# Designing a minibinder against a Hamiltosporidium ricin B lectin domain protein

The target is the ricin B lectin domain-containing protein from Hamiltosporidium.

Target sequence: MYLFFFVLYRAAIYNSKYFIITPAAHPFLHLTSRNTIVRLKNLDSAPNSVKDIDVFELIPSGQKFKITSHNGFDLCRTPELKGRIKGCKNGDENARWSPTITPDGILFRVGKLCLTATKMDTNPSNKGIILEARRCDSRKEQYFDLIPLKDFLPNFNNIFSFE

Starting binder sequence: MSEFEKKIEELKELLKSGKDIEKFYRELAEFIEEYEEKLLSEDISSDKKAKYREAFSLLKDVLKKGNSPEANFKAFFYLYRFKEIYQRIQR

Computed backbone of the complex, before any changes:
């Protein structure tokens, strides 16, 4: 069972260009990246059109991956801000992620640290759950899921208003 | 695959086809009515039941708003995630 799950999940990753990224700990939130601001948000702040959907590519970078938003910002840890995750354009090794696929989701490692959902930001202009790179310790806040966009969109013209 | 998972896939395919959106919303309402009590009556932890309650609450919000591009996108997303949550809870 786990072997077939891992094989099918890897095939889905390699056969899809774009993904919606969701945290396992908050299963109905999704990753958003608006310029440098990265948060986990409800779809209630989500788009009026497909171009407003926050989707990501996994772009090979050596033996690792960049996680790049449709708008061209990479998911980056910022060591100078205690590991806060932000969007960046030139993150170098701070933007190179190693995924580990498990039955509970994907752990995304940058160096010795893992992508981690942390706390709700109460700032009205930056609402959503903050992400940080924290020590990998298999807590539920470090597991994420990729939803292939092609499973959503190829036949969805009648459920989206495209203008 | 369980009956619950089969029903979610049927709803996702009905929505994805776009052929009868009114049927989708009627069947979504029936799905919530049939399964909410069944899943919340299971002998599972309160944390797991809370995930089911969240899923049903979000689907009820979609049902209340009805056919719109936003609601349809949310419906598909919530059904997709609900199936994955169910699979992890039942494992």
């Amino acid at each position: 069972m786990y072997l077939f799950f891992f094989v099918l999940y890897r095939a889905a990753i390699y056969n899809s260009k774009y993904f919606i990224i969701t945290p396992a700990a908050h299963p109905f939130l999704h990753l958003t990246s608006r310029n440098t601001i990265v948060r986990l948000k409800n779809l209630d702040s989500a788009p009026n059109s497909v171009k407003d959907i926050d989707v990501f590519e996994l772009i090979p970078s050596g033996q690792k991956f960049k996680i790049t938003s449709h708008n061209g910002f990479d998911l980056c840890r910022t060591p100078e801000l205690k590991g806060r995750i932000k969007g960046c354009k030139n993150g170098d090794e701070n933007a190179r992620w190693s995924p580990t696929i498990t039955p509970d989701g994907i752990l995304f490692r940058v160096g010795k640290l893992c992508l981690t959902a942390t706390k709700m930001d109460t700032n009205p202009s930056n609402k959503g759950i903050i992400l940080e790179a924290r020590r990998c310790d298999s807590r539920k806040e470090q597991y994420f899921d990729l939803i292939p966009l092609k499973d959503f969109l190829p036949n969805f013209n009648n459920i989206f208003s495209f203008e | 695959m369980s009956e619950f998972e089969k029903k979610i896939e049927e709803l996702k395919e009905l929505l994805k086809s776009g052929k009868d959106i009114e049927k989708f919303y009627r069947e979504l309402a029936e799905f919530i009515e049939e399964y909410e009590e069944k899943l919340l009556s299971e002998d599972i932890s309160s944390d797991k039941k809370a995930k089911y309650r969240e899923a049903f609450s979000l689907l009820k919000d979609v049902l209340k708003k009805g056919n719109s591009p936003e609601a349809n996108f949310k419906a598909f997303f919530y059904l997709y995630r609900f199936k994955e949550i169910y699979q992890r809870i039942q494992r």

Every structure and binding outcome described here is computed, not measured.

1. The starting binder is the first reference, the design against which a step is judged. Its F77, in helix 4, rests against target T22, F28, L43, I147 and F152. What does the swap F77E do? Prediction: The modelled interface deteriorates sharply, and no reliable binding pose emerges. Burying a charge in this largely nonpolar pocket is probably costly.

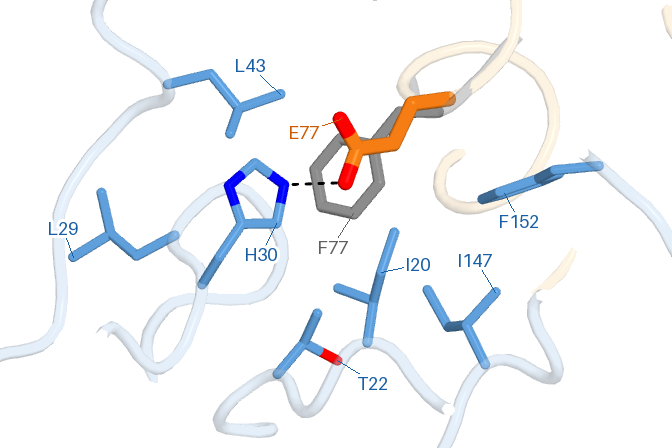
F77E near target T22, L43, I147 and F152, with the old side chain gray, the new one orange and target residues blue. Throughout, dashed lines are the polar contacts of just the one model drawn; the text goes by what most predictions agree on, which may be fewer bonds.

2. In helix 4, binder F76 touches target F152, binder Y80 meets target I147, and binder F82 grazes target F28. How does F76W/Y80H/F82Y fare? Prediction: Predicted affinity falls steeply. The new rings keep these partners and W76 adds target D151, but binder R81 loses target I147. These small shifts do not identify a responsible swap.

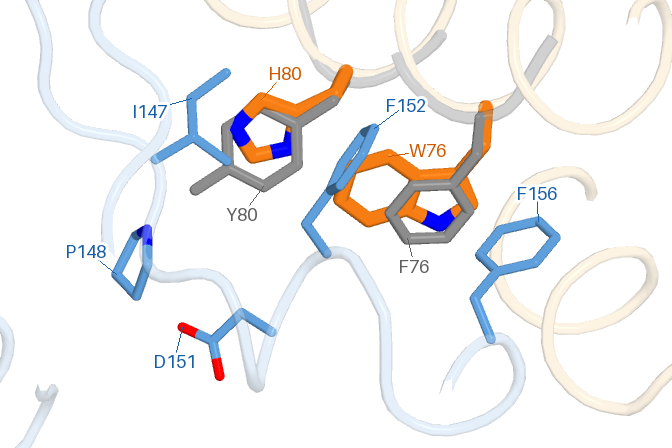
F76W/Y80H beside target I147, D151 and F152.

3. Binder A55, in helix 3, sits against target F28. What follows from A55G? Prediction: The modelled interface improves, and this design becomes the reference. G55 hardly reaches the ring, but binder F82 now settles against it, and binder K74 hydrogen-bonds to the backbone of target D44. Removing the methyl group may let the binder sit closer.

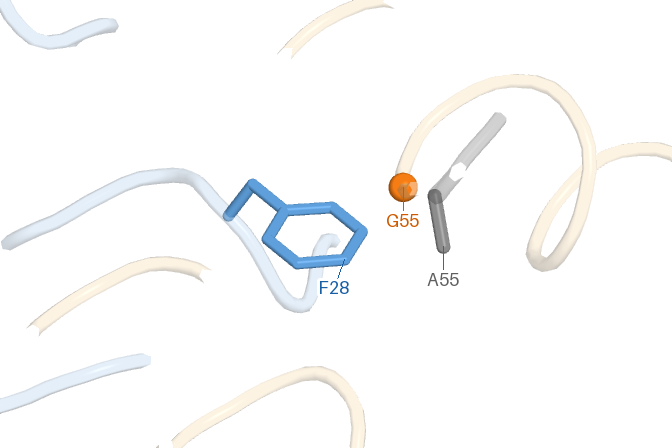
A55G beside target F28.

4. Binder E54 touches target F28, and binder E84 lies near the like-charged target D145. Binder R81 forms a salt bridge with that aspartate, hydrogen-bonds to target T22 and the P23 and P27 backbone, and contacts target F28 and I147. What does E54N/R81K/E84A do? Prediction: The step is predicted to be very damaging. N54 keeps its partner, A84 has none, and K81 retains the salt bridge but lacks the backbone bonds. Their loss may matter, though no swap is isolated.

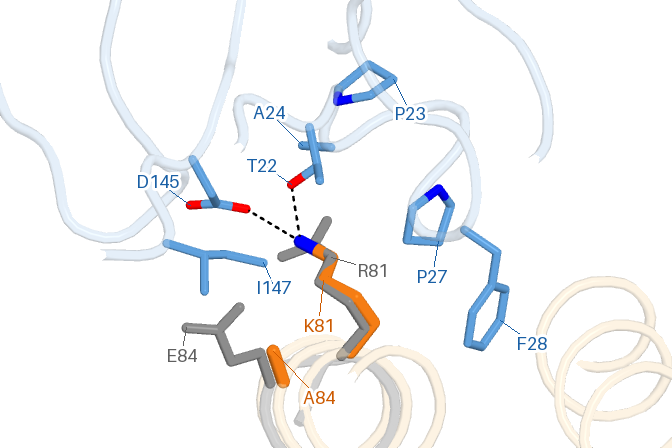
R81K/E84A near target T22, P23, P27 and D145.

5. Binder S17 has no stable partner, binder K65 touches target P47, and binder R91, at the chain's end, pairs with target D104. How does S17I/K65H/R91Q compare? Prediction: There is a large fall in predicted affinity. None of the new residues holds a contact, and binder R88 stops resting on target D104. A looser grip on this acidic loop is one possible cause.

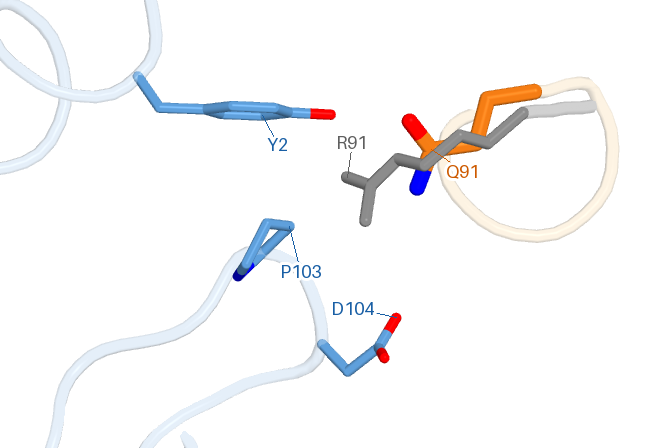
R91Q near target P103 and D104.

6. Binder E54 and I85 flank target F28, with I85 also on target P27. Binder Y80 touches target I147 and hydrogen-bonds to target D151. What comes of E54D/Y80F/I85R? Prediction: The modelled interface deteriorates greatly, leaving the binder's placement uncertain. Arginine may suit the nonpolar patch poorly, but the other swaps could contribute.

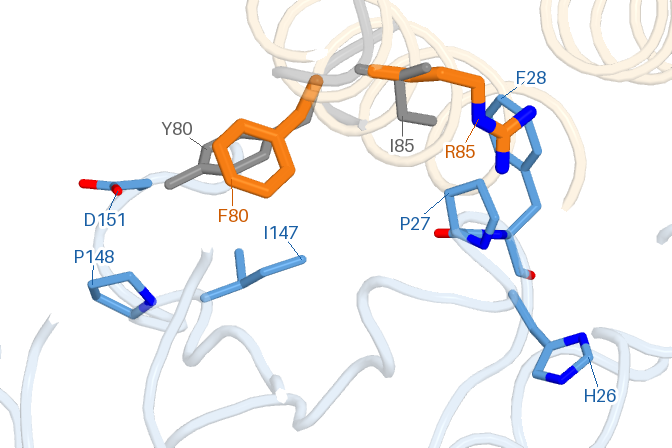
Y80F/I85R, overlaid on the reference pose, near target P27, F28, I147 and D151.

7. Binder F82 leans on target F28. What is the effect of F82L? Prediction: The swap is predicted to be tolerated, and the reference stays. L82 only brushes the ring, and binder K74 loses its bond to target D44. A smaller nonpolar side chain apparently suffices.

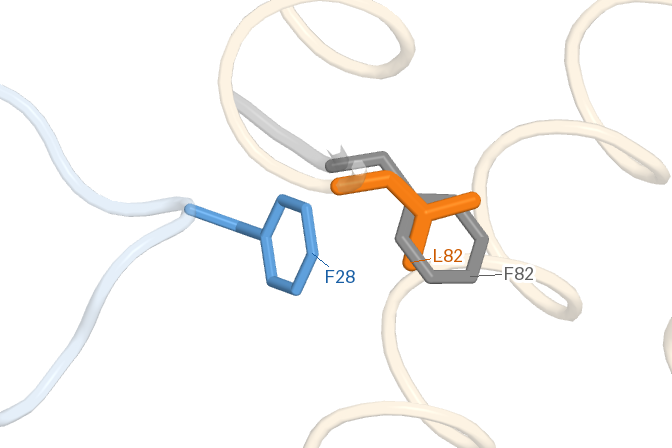
F82L beside target F28.

8. Binder L15 and K16, in helix 1, touch target L153, while binder R81 bonds to target T22, P23, P27 and D145. What happens with L15Q/K16Y/R81V? Prediction: Predicted affinity falls sharply, with no dependable pose. Valine cannot make side-chain hydrogen bonds, although the helix 1 swaps may also be responsible.

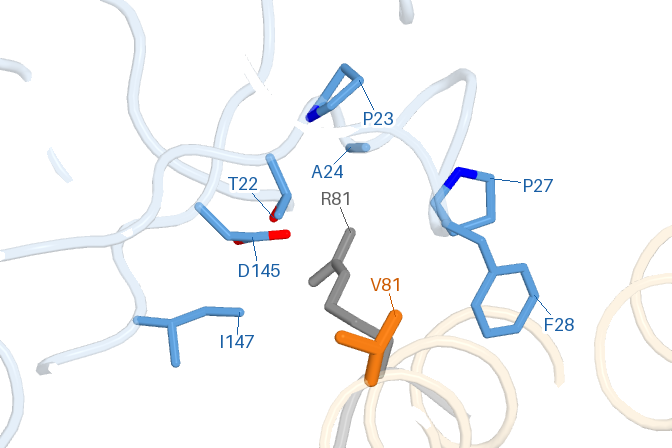
R81V, overlaid on the reference pose, near target T22, P23, P27 and D145.

9. Binder F77 occupies the pocket lined by target T22, F28, L43, I147 and F152. How does F77I fare? Prediction: This swap is predicted to be highly damaging. I77 gains target I20 but loses T22 and F28, and binder Y80 parts from target D151. The shorter, branched chain probably cannot span the pocket.

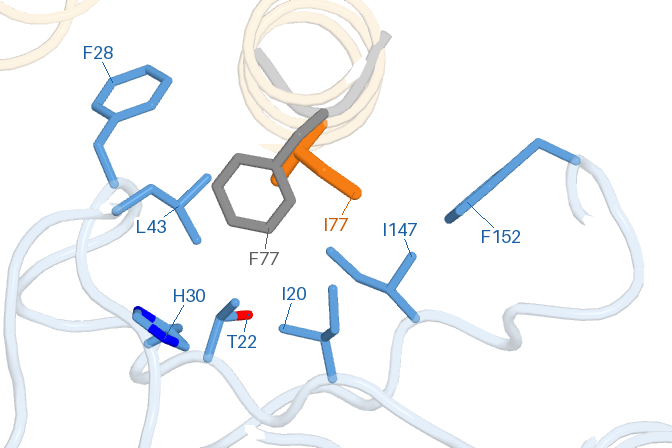
F77I among target I20, T22, F28, L43 and I147.

10. With binder F77 in that same pocket, what does F77M do? Prediction: The modelled interface deteriorates severely, and the binder has no trustworthy placement. Methionine is nonpolar too, so the ring's flat, rigid shape seems to matter.

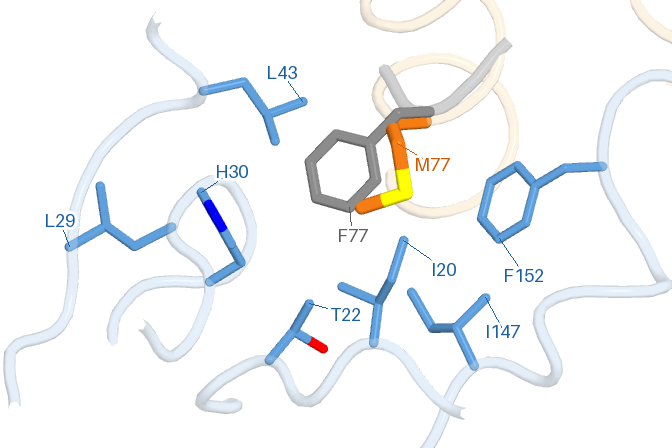
F77M among target T22, L43, I147 and F152.

11. Binder F73, in helix 4, contacts target V50, I53, F152, F156 and F160. What follows from F73H? Prediction: Predicted affinity holds about level, and the reference is unchanged. H73 keeps target F152 and F156 and trades the others for L43, A46 and P47. The new partners may compensate for the old.

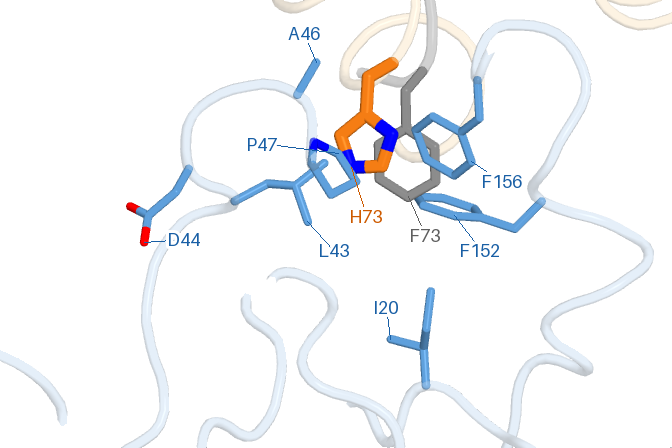
F73H near target L43, P47, F152 and F156.

12. Binder Y80 lies against target I147 and D151, hydrogen-bonding to the latter. How does Y80K compare? Prediction: Predicted affinity falls. K80 still touches target I147 and forms a salt bridge with D151, while binder R81 and R88 lose packing against target D145 and D104, respectively. An exposed charge pair may be a poor substitute for tyrosine's broad ring.

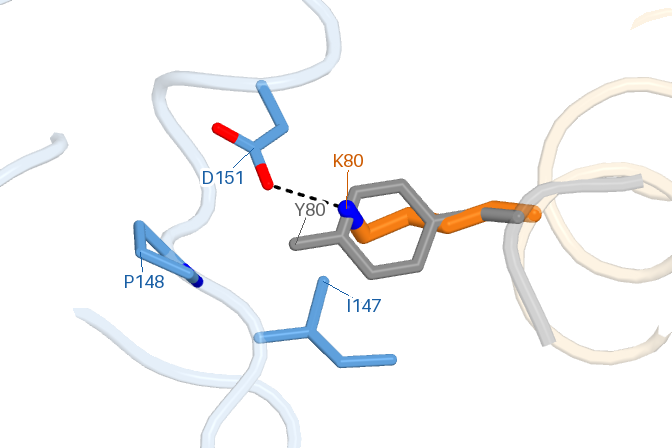
Y80K beside target I147, P148 and D151.

13. Binder F76 contacts target D151, F152 and F156, binder F82 meets target F28, and binder E84 sits near target D145. What does F76H/F82L/E84T do? Prediction: The step is predicted to be advantageous, and all three swaps enter the reference. H76 keeps target F152, L82 and T84 make only glancing contact, and binder R88 gains a bond to the backbone of target D104. Binder Y80 loses its bond to target D151, which thus appears dispensable. Relief of charge repulsion by E84T is plausible, but that swap is not tested alone.

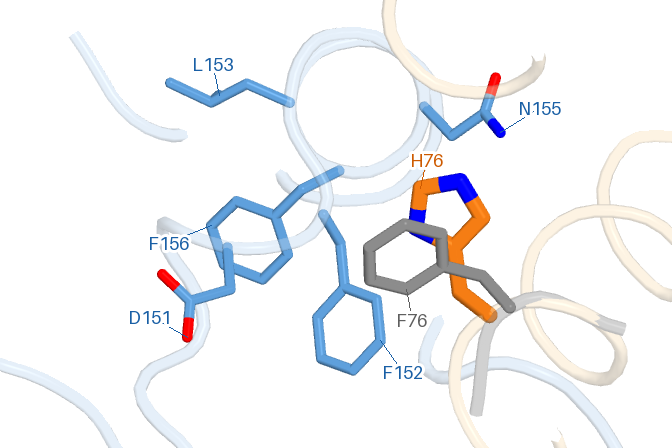
F76H near target D151, F152 and F156.

14. Binder G55 lies just within reach of target F28. What comes of G55I? Prediction: The modelled interface deteriorates greatly. I55 skims target P27, binder K51 loses that proline, and binder R81 and I85 lose target F28. Added bulk probably props the surfaces apart, consistent with step 3.

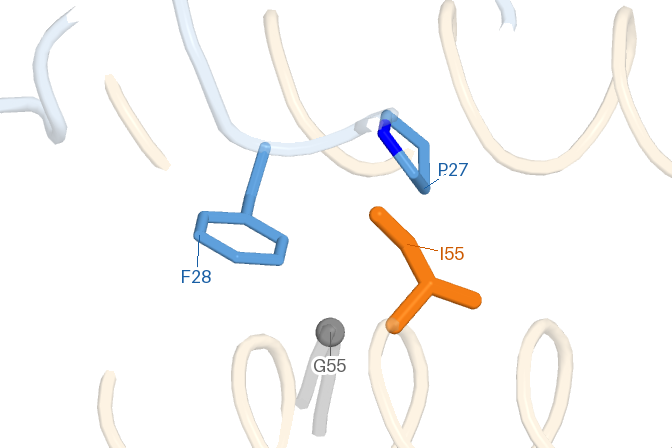
G55I beside target P27 and F28.

15. Binder R88, late in helix 4, bonds to the backbone of target P103 and D104 and forms a salt bridge with target D145. How does R88Q fare? Prediction: A steep fall in predicted affinity follows. Q88 finds no lasting partner, probably because it lacks the length and charge to link these sites.

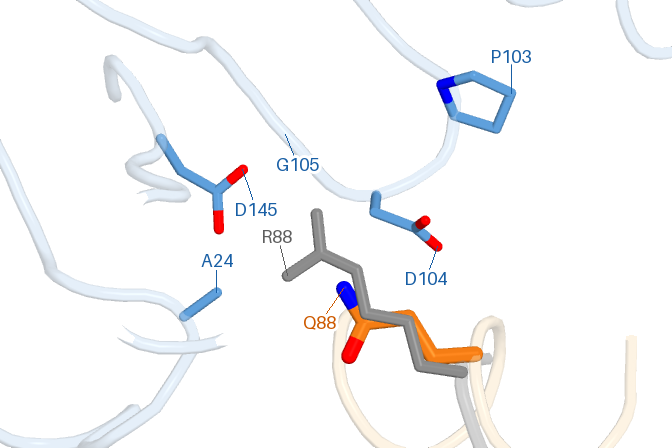
R88Q near target P103, D104 and D145.

16. Binder H76 rests on target F152. What happens with H76T? Prediction: The modelled interface is about as good as before, and the reference stays. T76 keeps the same contact, suggesting that no ring is needed here.

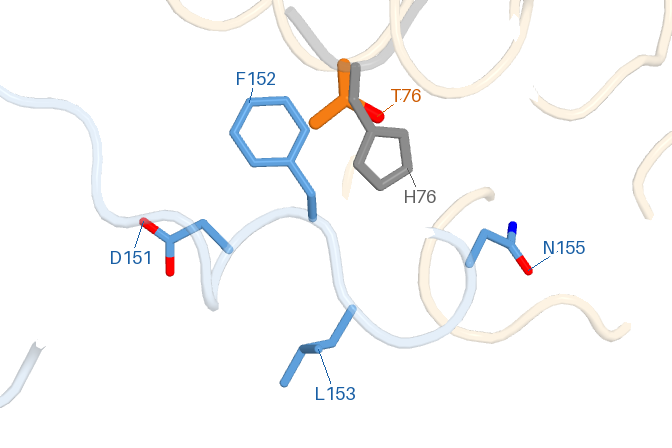
H76T beside target D151 and F152.

17. Binder R81 hydrogen-bonds to target T22 and the P23 and P27 backbone, touches target F28 and pairs with target D145. What does R81Q do? Prediction: The swap is predicted to be tolerated, though it is not carried forward. Q81 loses the salt bridge but still bonds to target T22 and the P27 backbone. Those bonds may matter more than charge, which fits the lysine in step 4.

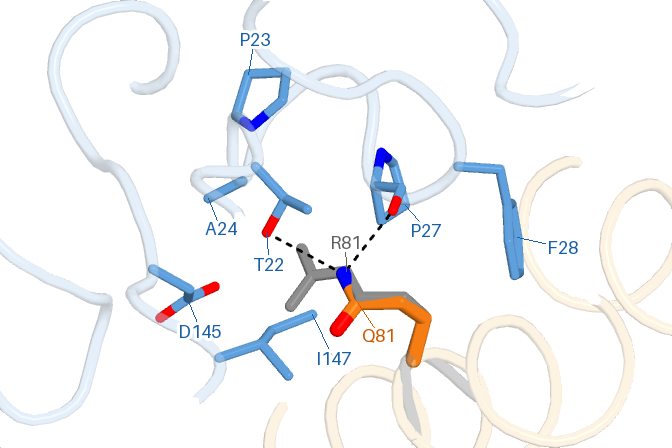
R81Q near target T22, P27, F28 and D145.

The best design is the reference from step 13, carrying A55G/F76H/F82L/E84T. Its modelled interface is confidently placed and far better than that of the starting binder.

Final binder sequence: MSEFEKKIEELKELLKSGKDIEKFYRELAEFIEEYEEKLLSEDISSDKKAKYREGFSLLKDVLKKGNSPEANFKAHFYLYRLKTIYQRIQR

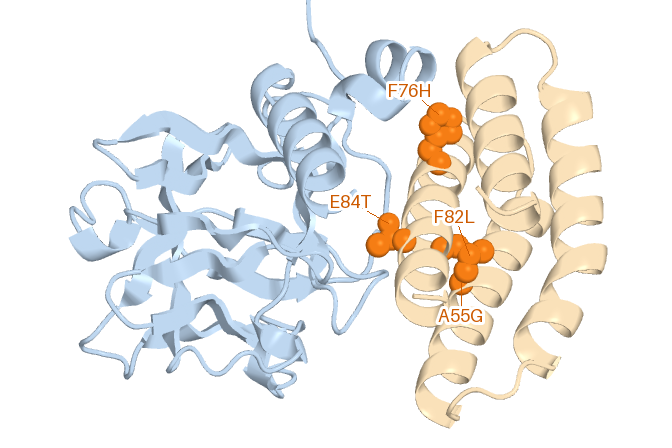
The final complex, with the target pale blue, the binder pale orange and side chains that differ from the start as orange spheres.

The predictions favor an interface carried mainly by binder helix 4. They call for phenylalanine at 77, in the pocket around target L43 and I147, and arginine at 88, linking target D145 to the P103 and D104 backbone. Binder position 81 suits arginine or glutamine, which can hydrogen-bond to target T22 and the P27 backbone. Tyrosine is preferred to lysine at binder position 80, and glycine at 55 appears to leave room for target F28.

Binder positions 73, 76 and 82 accept the smaller side chains tried. Support for a neutral residue at 84, and for keeping binder I85 and R91, comes only from combined swaps. The changes to avoid, on these predictions, are replacing the ring at 77 with a charged or aliphatic chain, adding bulk at 55, and giving up the long, positive side chain at 88.